Designing a nanobody against a DUF2147 domain-containing protein

The binder covers a largely hydrophobic surface on a DUF2147 domain-containing protein from Alphaproteobacteria, where methionine-rich loops lie beside a stretch of beta strands. The binder is a nanobody of 121 residues. Nothing here comes from a binding experiment: structures and outcomes alike are computed.

Target sequence: MGRVSKGIAFAVLAIGVATPAVAGDPTGNYQRKNGDKVHVWVAEDKLYCRITEGKKKDFEMCHGMSPQGEAWFGKKMKHPGMPGFMTFNGTVTHDAKSIKIKGCAMGKSMCDSEVWTKLD

Starting nanobody: QVQLVESGGRLVQTGGSLRLSCAASGDTFSIKVMGWFRQAPGKEREFVAAIFLSGGTTYYADSVAGRFTISRDNAKNTVALQMNSLKPEDTAIYYCAAYVLTGFMNFYEYWGQGTQVTVSS

Predicted complex (target, then binder):
């Protein structure tokens, strides 16, 4: 049974917010703070993302990330701003308006995160 | 800004050893990774070794693993490459590189001028 959306309604409360972290398909177009545009999609239960506009157009940052609870996880990921010998382990979470990618590199000595804003 | 100056390149015999050094100056507080690349005549520049300055994690190209050791001295902003069991195919200009984090997994890259290593048969 696929999750289409779980808008609401667990208790008889006027809760205005659905449970977004488990629901929803992150497929969409997003913009990074540096201006790059990224397309995100899910195929065969794996998450993919690719730069569609920017200096590194067609760079695949997410190549088959696995679902892990309410998040997506990938090992040995590459980033267009990293030297080629480096990788990071990444976690993707999302809500209705954004994706957050979090990553740690080189034995977790360097961790950081970035938020991509949904374009539509 | 960061400036990098390599030293120690010279002619050595096959089987010999050599230690390269790279001194960083300028805004060295911002450097997260330092490393070595090399370029032989007619070939593209290739990765040799790197060290993550926080924690000391190291990476090596397969072709040098077990023979080369990268190390650093934070007090002197210096990174060294100890090269043992040298082979003619190690002949190249060796370049020091430094990486400054500018955003999520984004690095600005600084290079030194290079130092020539020649390994004779």
């Amino acid at each position: 049974m696929g999750r289409v959306s779980k808008g609401i309604a667990f208790a008889v409360l006027a809760i205005g917010v659905a449970t977004p972290a488990v629901a929803g398909d992150p497929t969409g177009n997003y913009q990074r703070k540096n201006g790059d545009k990224v397309h995100v999609w899910v195929a065969e239960d794996k998450l993919y993302c690719r730069i569609t506009e920017g200096k590194k157009k067609d760079f695949e940052m997410c190549h088959g990330m696995s679902p892990q609870g309410e998040a997506w996880f990938g090992k040995k990921m590459k980033h267009p701003g990293m030297p080629g010998f480096m990788t990071f382990n990444g976690t993707v979470t999302h809500d209705a308006k954004s994706i957050k990618i979090k990553g740690c590199a080189m034995g977790k000595s360097m961790c950081d995160s970035e938020v991509w804003t949904k374009l539509d | 800004q960061v400036q990098l100056v390599e030293s120690g390149g010279r002619l050595v015999q096959t089987g010999g050893s050599l230690r390269l050094s790279c001194a960083a100056s300028g805004d060295t507080f911002s450097i997260k990774v330092m490393g070595w690349f090399r370029q032989a005549p007619g070939k593209e520049r290739e990765f040799v070794a790197a060290i993550f300055l926080s924690g000391g994690t190291t990476y090596y190209a397969d072709s040098v693993a077990g023979r080369f050791t990268i190390s650093r001295d934070n007090a002197k902003n210096t990174v060294a490459l100890q090269m043992n069991s040298l082979k003619p195919e190690d002949t190249a200009i060796y370049y020091c590189a430094a990486y400054v984090l500018t955003g999520f997994m984004n690095f600005y890259e600084y290079w030194g001028q290079g130092t020539q290593v020649t390994v004779s048969s």

Numbering runs sequentially along each chain rather than following an antibody scheme. At the outset, the binder's V33, F47, A50, Y59 and Y99 gather around target F85, while its CDR2 loop rests on target M106. In the binder's CDR3, F104 and M105 reach the strands, and F107 lies along the target loop beginning at G81. Each mutant is made from the best design so far, called the reference, and compared with it. All substitutions are in the binder.

What does G55S, in CDR2, do? The mutant ranks about level with the reference. Glycine has no lasting contact with the target, and serine only grazes target S109, apparently too little to matter. Glycine stays.

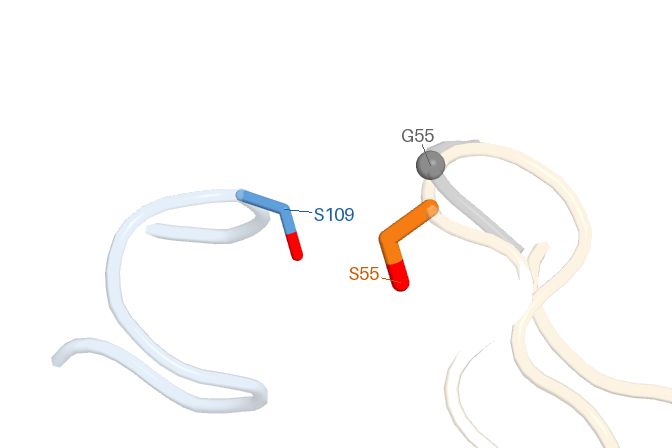
G55S beside target S109, with the old side chain in gray, the new one in orange and target residues in blue. Only one of the repeated predictions is pictured each time, with dashes for its possible hydrogen bonds; a bond that most other predictions lack is treated as absent in the text.

How does the interface respond to F107Y, in CDR3? The modelled interface deteriorates. Phenylalanine packs against target M82, P83, M86 and M110, and makes a backbone hydrogen bond with target G81. Tyrosine loses that bond and the contacts with M86 and M110. The binder shifts, and its F104 trades target H79, I101 and S113 for M82 and M110. The added hydroxyl probably fits poorly among the methionines, and F107 is kept.

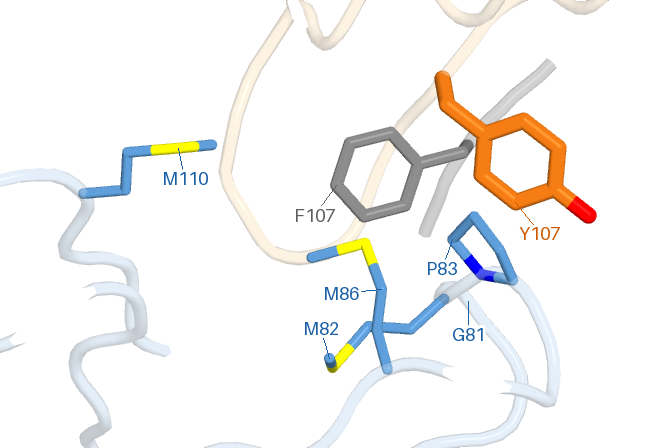
F107Y with target G81, M82, P83, M86 and M110.

What happens with L101R+F104I+F107L, all in CDR3? The result is a predicted loss. Arginine touches target M110 as leucine did, and L107 keeps the phenylalanine's contacts. At binder position 104, however, a ring spanning target H79, F88, I101 to G103 and D112 to E114 gives way to an isoleucine that reaches only D112. Binder M105 also loses its backbone bond to target M82. The lost ring is the likeliest cause, though the substitutions are not separated here. None is kept.

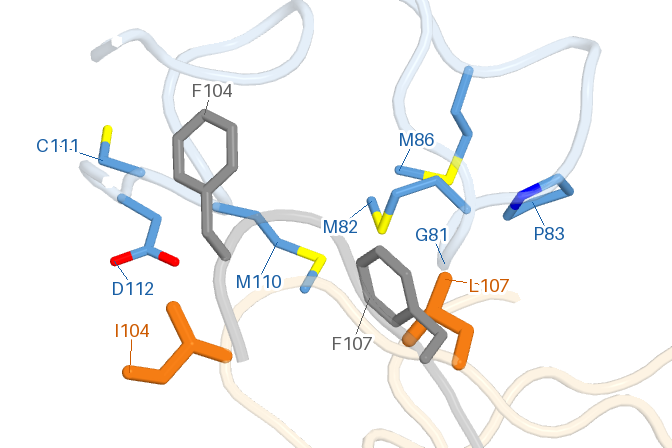
F107L and F104I with target G81, M82, P83, M86, M110 and D112.

Does N106D, a change of charge in CDR3, make a difference? The modelled interface improves. Asparagine only brushes target R32, H79 and G81. Aspartate, almost identical in shape, forms a salt bridge with R32, hydrogen bonds to H79 and packs against G81. The backbone of binder F104 also gains a bond to H79. A negative charge seems to suit this basic spot, and the mutant becomes the reference.

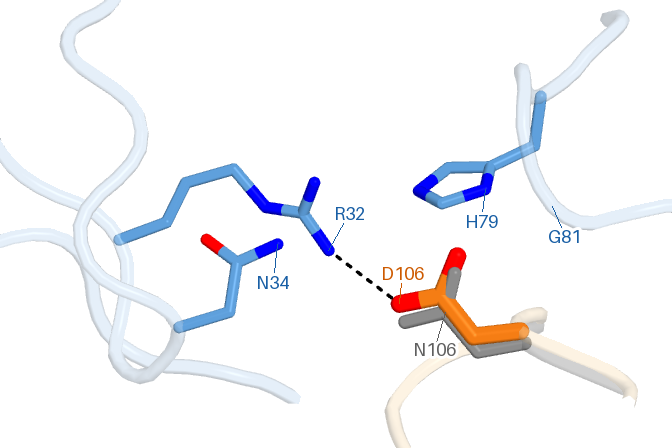
N106D with target R32, N34, H79 and G81.

With that aspartate present, how does G55S fare? The ranking is essentially unchanged. Serine again just skims target S109, where glycine had no stable partner, and it is not carried forward.

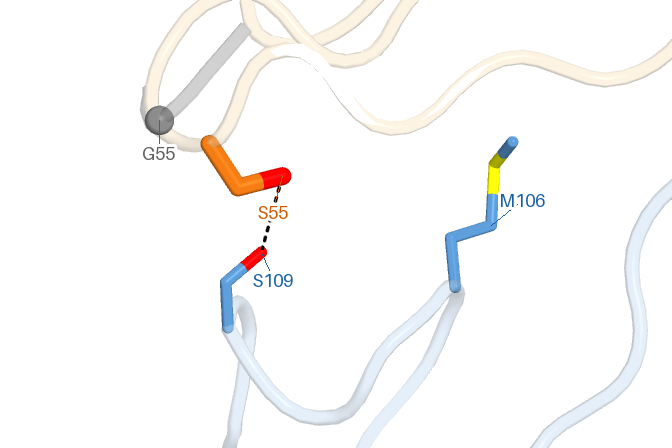
G55S with target M106 and S109.

What comes of M105L, in CDR3? There is no clear predicted change. Leucine keeps the packing against target H79, M82 and F88 and the backbone bond to H79. It gives up target G103 and C104 and the backbone bond with M82, while binder D106 loses its bond to H79. The retained hydrophobic contacts may be the ones that count most. Methionine stays.

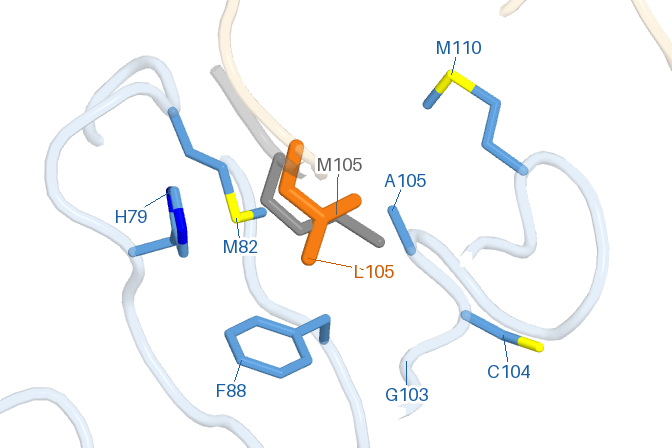
M105L with target H79, M82, F88, G103 and C104.

Where does F52L+Y99W+F104W, spanning CDR2 and CDR3, leave the design? It ranks worse. Binder L52 holds target M106 and M110 but releases M86, A105 and S109, and binder W99 meets target P83 and F85 as tyrosine did. Binder W104 covers most of the old footprint and bonds to the backbone of target D112, but the bonds from binder positions 104 and 106 to target H79 disappear. The larger rings may disturb their neighbours, although no single substitution can be blamed. All are dropped.

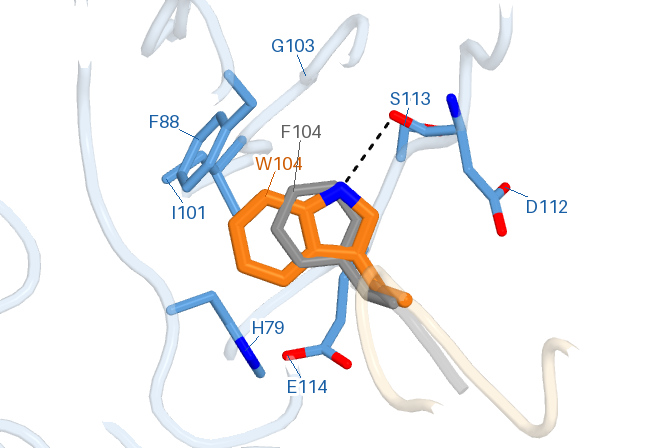
F104W with target H79, F88, I101, D112, S113 and E114.

What follows from F52A, which removes a ring from CDR2? It brings a predicted gain. Phenylalanine touches target M86, A105, M106, S109 and M110, whereas alanine touches only M106. Yet binder V33 now reaches target M106 and M110, and the backbone of binder S54 bonds to target S109, though binder F104 loses its backbone bond to target H79. A very small side chain plausibly lets the surrounding residues settle closer, so a residue with broad contacts can still be in the way. This mutant is the new reference.

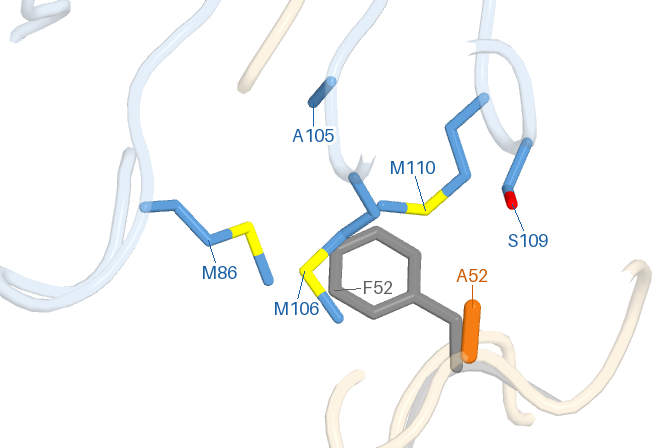
F52A with target M86, A105, M106, S109 and M110.

Next to that alanine, what does G55S do? The modelled interface holds steady. Serine now hydrogen bonds to target S109, which glycine hardly reached. Meanwhile binder S54 loses its bond to S109, binder T57 its bond to target M106, and binder V33 its contact with target F85. The changes appear to cancel, and glycine remains.

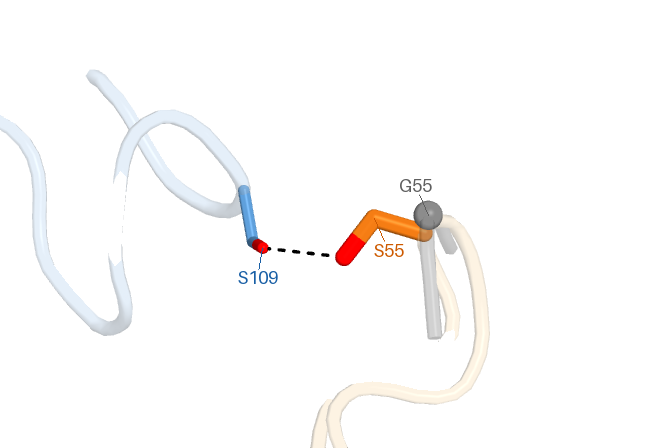
G55S with target S109.

How is M105W, a bulkier CDR3 side chain, received? The mutant ranks worse. Tryptophan keeps most of methionine's partners, exchanging target G103 for D112, and binder F104 regains its bond to target H79. But binder D106 comes away from target G81, and binder K32 from target M110. Since leucine was tolerated, the site probably accepts an aliphatic chain more readily than a broad, rigid ring. M105 is retained.

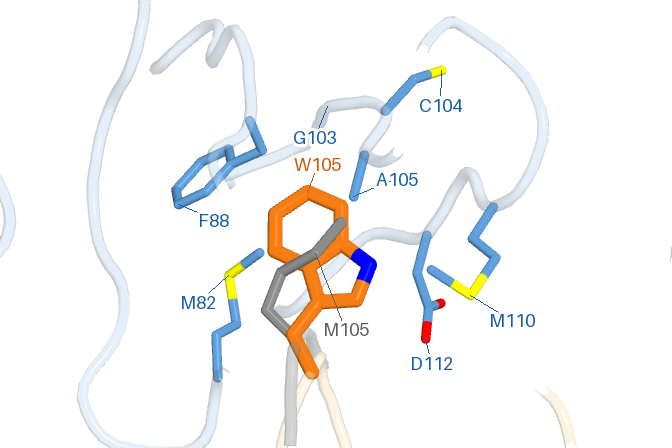
M105W with target M82, F88, G103, C104, A105, M110 and D112.

What is the effect of D106W, also in CDR3? The modelled interface deteriorates. Tryptophan lies against target H79, P80 and G81, but aspartate's salt bridge with target R32 and its bond to the G81 backbone are gone. Binder M105 also slips off target C104 and A105. Extra nonpolar surface seems a poor replacement for a compact acid here, so aspartate stays.

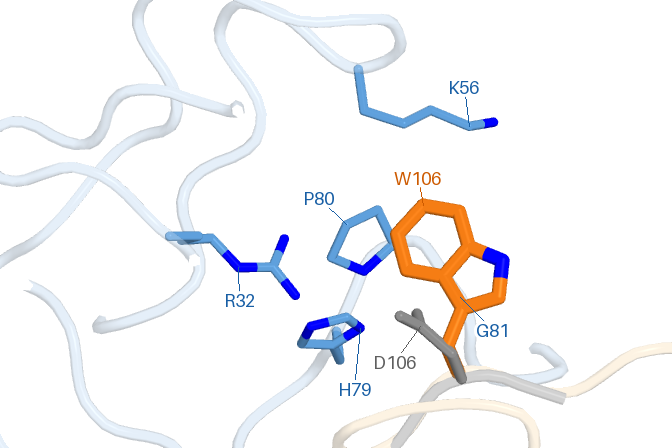
D106W with target R32, H79, P80 and G81.

Does T57V, which swaps a hydroxyl for a methyl in CDR2, matter? The mutant ranks much like the reference. Threonine hydrogen bonds to target S109 and the backbone of target M106, while valine keeps only the packing against M106. Those bonds may be worth little more than the bonds to water they replace. The substitution is not adopted.

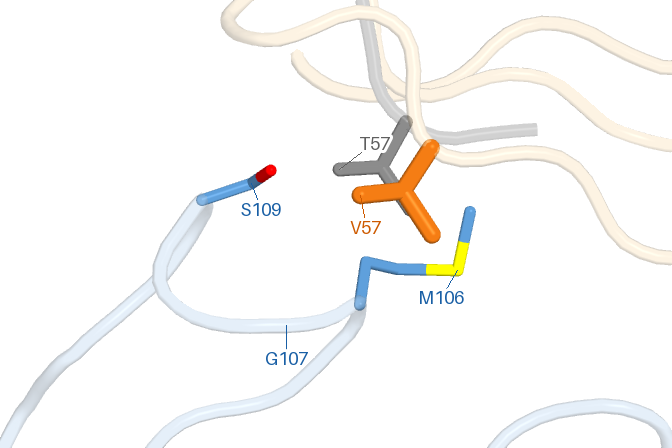
T57V with target M106, G107 and S109.

And Y59A, further along CDR2? No clear gain or loss is predicted. Tyrosine rests on target F85 and M106, whereas alanine scarcely reaches M106, and binder V33 also leaves F85. The ring appears dispensable, perhaps because other binder residues cover both partners. The reference is unchanged.

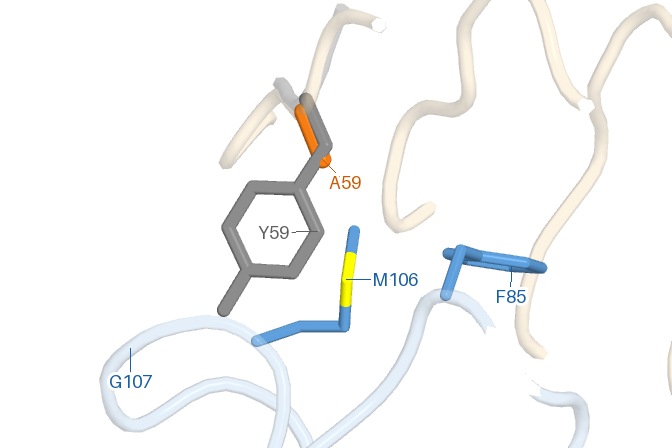
Y59A with target F85, M106 and G107.

How does S54T+M105L+D106I, across CDR2 and CDR3, turn out? A predicted loss follows. Binder T54 preserves the backbone bond to target S109, and L105 makes the same contacts as before. Binder I106 touches target H79 and G81 but has neither the salt bridge to R32 nor the bond to G81, and binder F104 leaves target F88. Because M105L alone was neutral in an earlier reference and D106W was unfavorable, losing the aspartate is the leading suspect. The set is discarded.

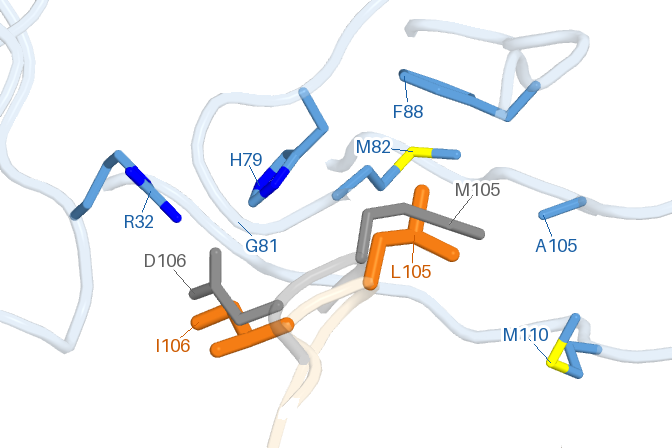
M105L and D106I with target R32, H79, G81, M82 and F88.

What about T57V+L101K+T102V, again in CDR2 and CDR3? The mutant ranks better. Binder L101 barely reached target D112, but lysine packs against it and forms a salt bridge. Binder V57 keeps target M106 without threonine's hydrogen bonds, and binder position 102 has no persistent contact before or after. There are losses too: binder D106 gives up its salt bridge to target R32 and its bond to G81, and binder M105 its backbone bond with target M82. With T57V neutral alone, the new charge pair is a plausible explanation, but a role for T102V cannot be excluded. All three substitutions enter the reference.

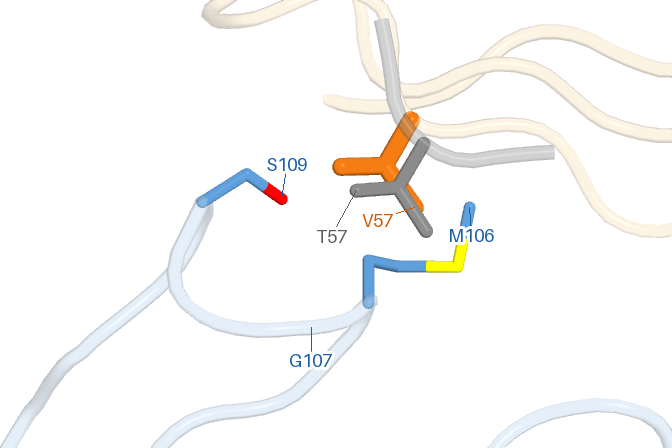
T57V with target M106, G107 and S109.

What does Y59G, removing a CDR2 side chain entirely, do? The ranking stays about the same. Tyrosine now touches only target M106, and glycine makes no lasting contact. As with alanine, this suggests that the position contributes little. Tyrosine is left in place.

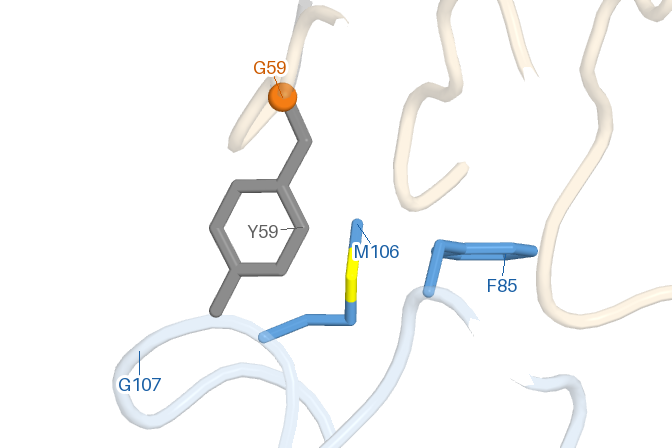
Y59G with target F85, M106 and G107.

The best design overall carries F52A+T57V+L101K+T102V+N106D. It ranks far better than the starting nanobody, and its interface is predicted with confidence.

Final nanobody: QVQLVESGGRLVQTGGSLRLSCAASGDTFSIKVMGWFRQAPGKEREFVAAIALSGGVTYYADSVAGRFTISRDNAKNTVALQMNSLKPEDTAIYYCAAYVKVGFMDFYEYWGQGTQVTVSS

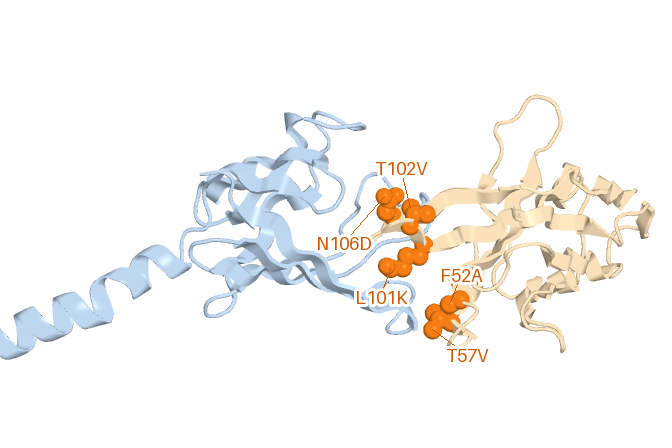
The final complex, with the target in pale blue, the binder in pale orange and the side chains that differ from the start as orange spheres.

What, then, does this target want from a binder? The predictions favor a hydrophobic CDR3 core: phenylalanine at binder position 104 across the strands, methionine or leucine at 105 against target H79, M82 and F88, and phenylalanine at 107 beside target P83, M86 and M110. Binder V33, F37, F47, A50 and Y99 surround target F85, though none of them is tested alone. Alanine is favored at binder position 52, apparently leaving room near target M106.

Around that core, the predictions favor complementary charges. Aspartate is preferred at binder position 106, near target R32, although that salt bridge does not persist in the final model. Lysine at binder position 101 pairs with target D112, with support only from a combined mutant. Binder positions 55, 57 and 59 tolerate the substitutions tried. The choices to avoid in the binder are tyrosine at 107, tryptophan at 105 or 106 and, less certainly, isoleucine at 106 or either isoleucine or tryptophan at 104.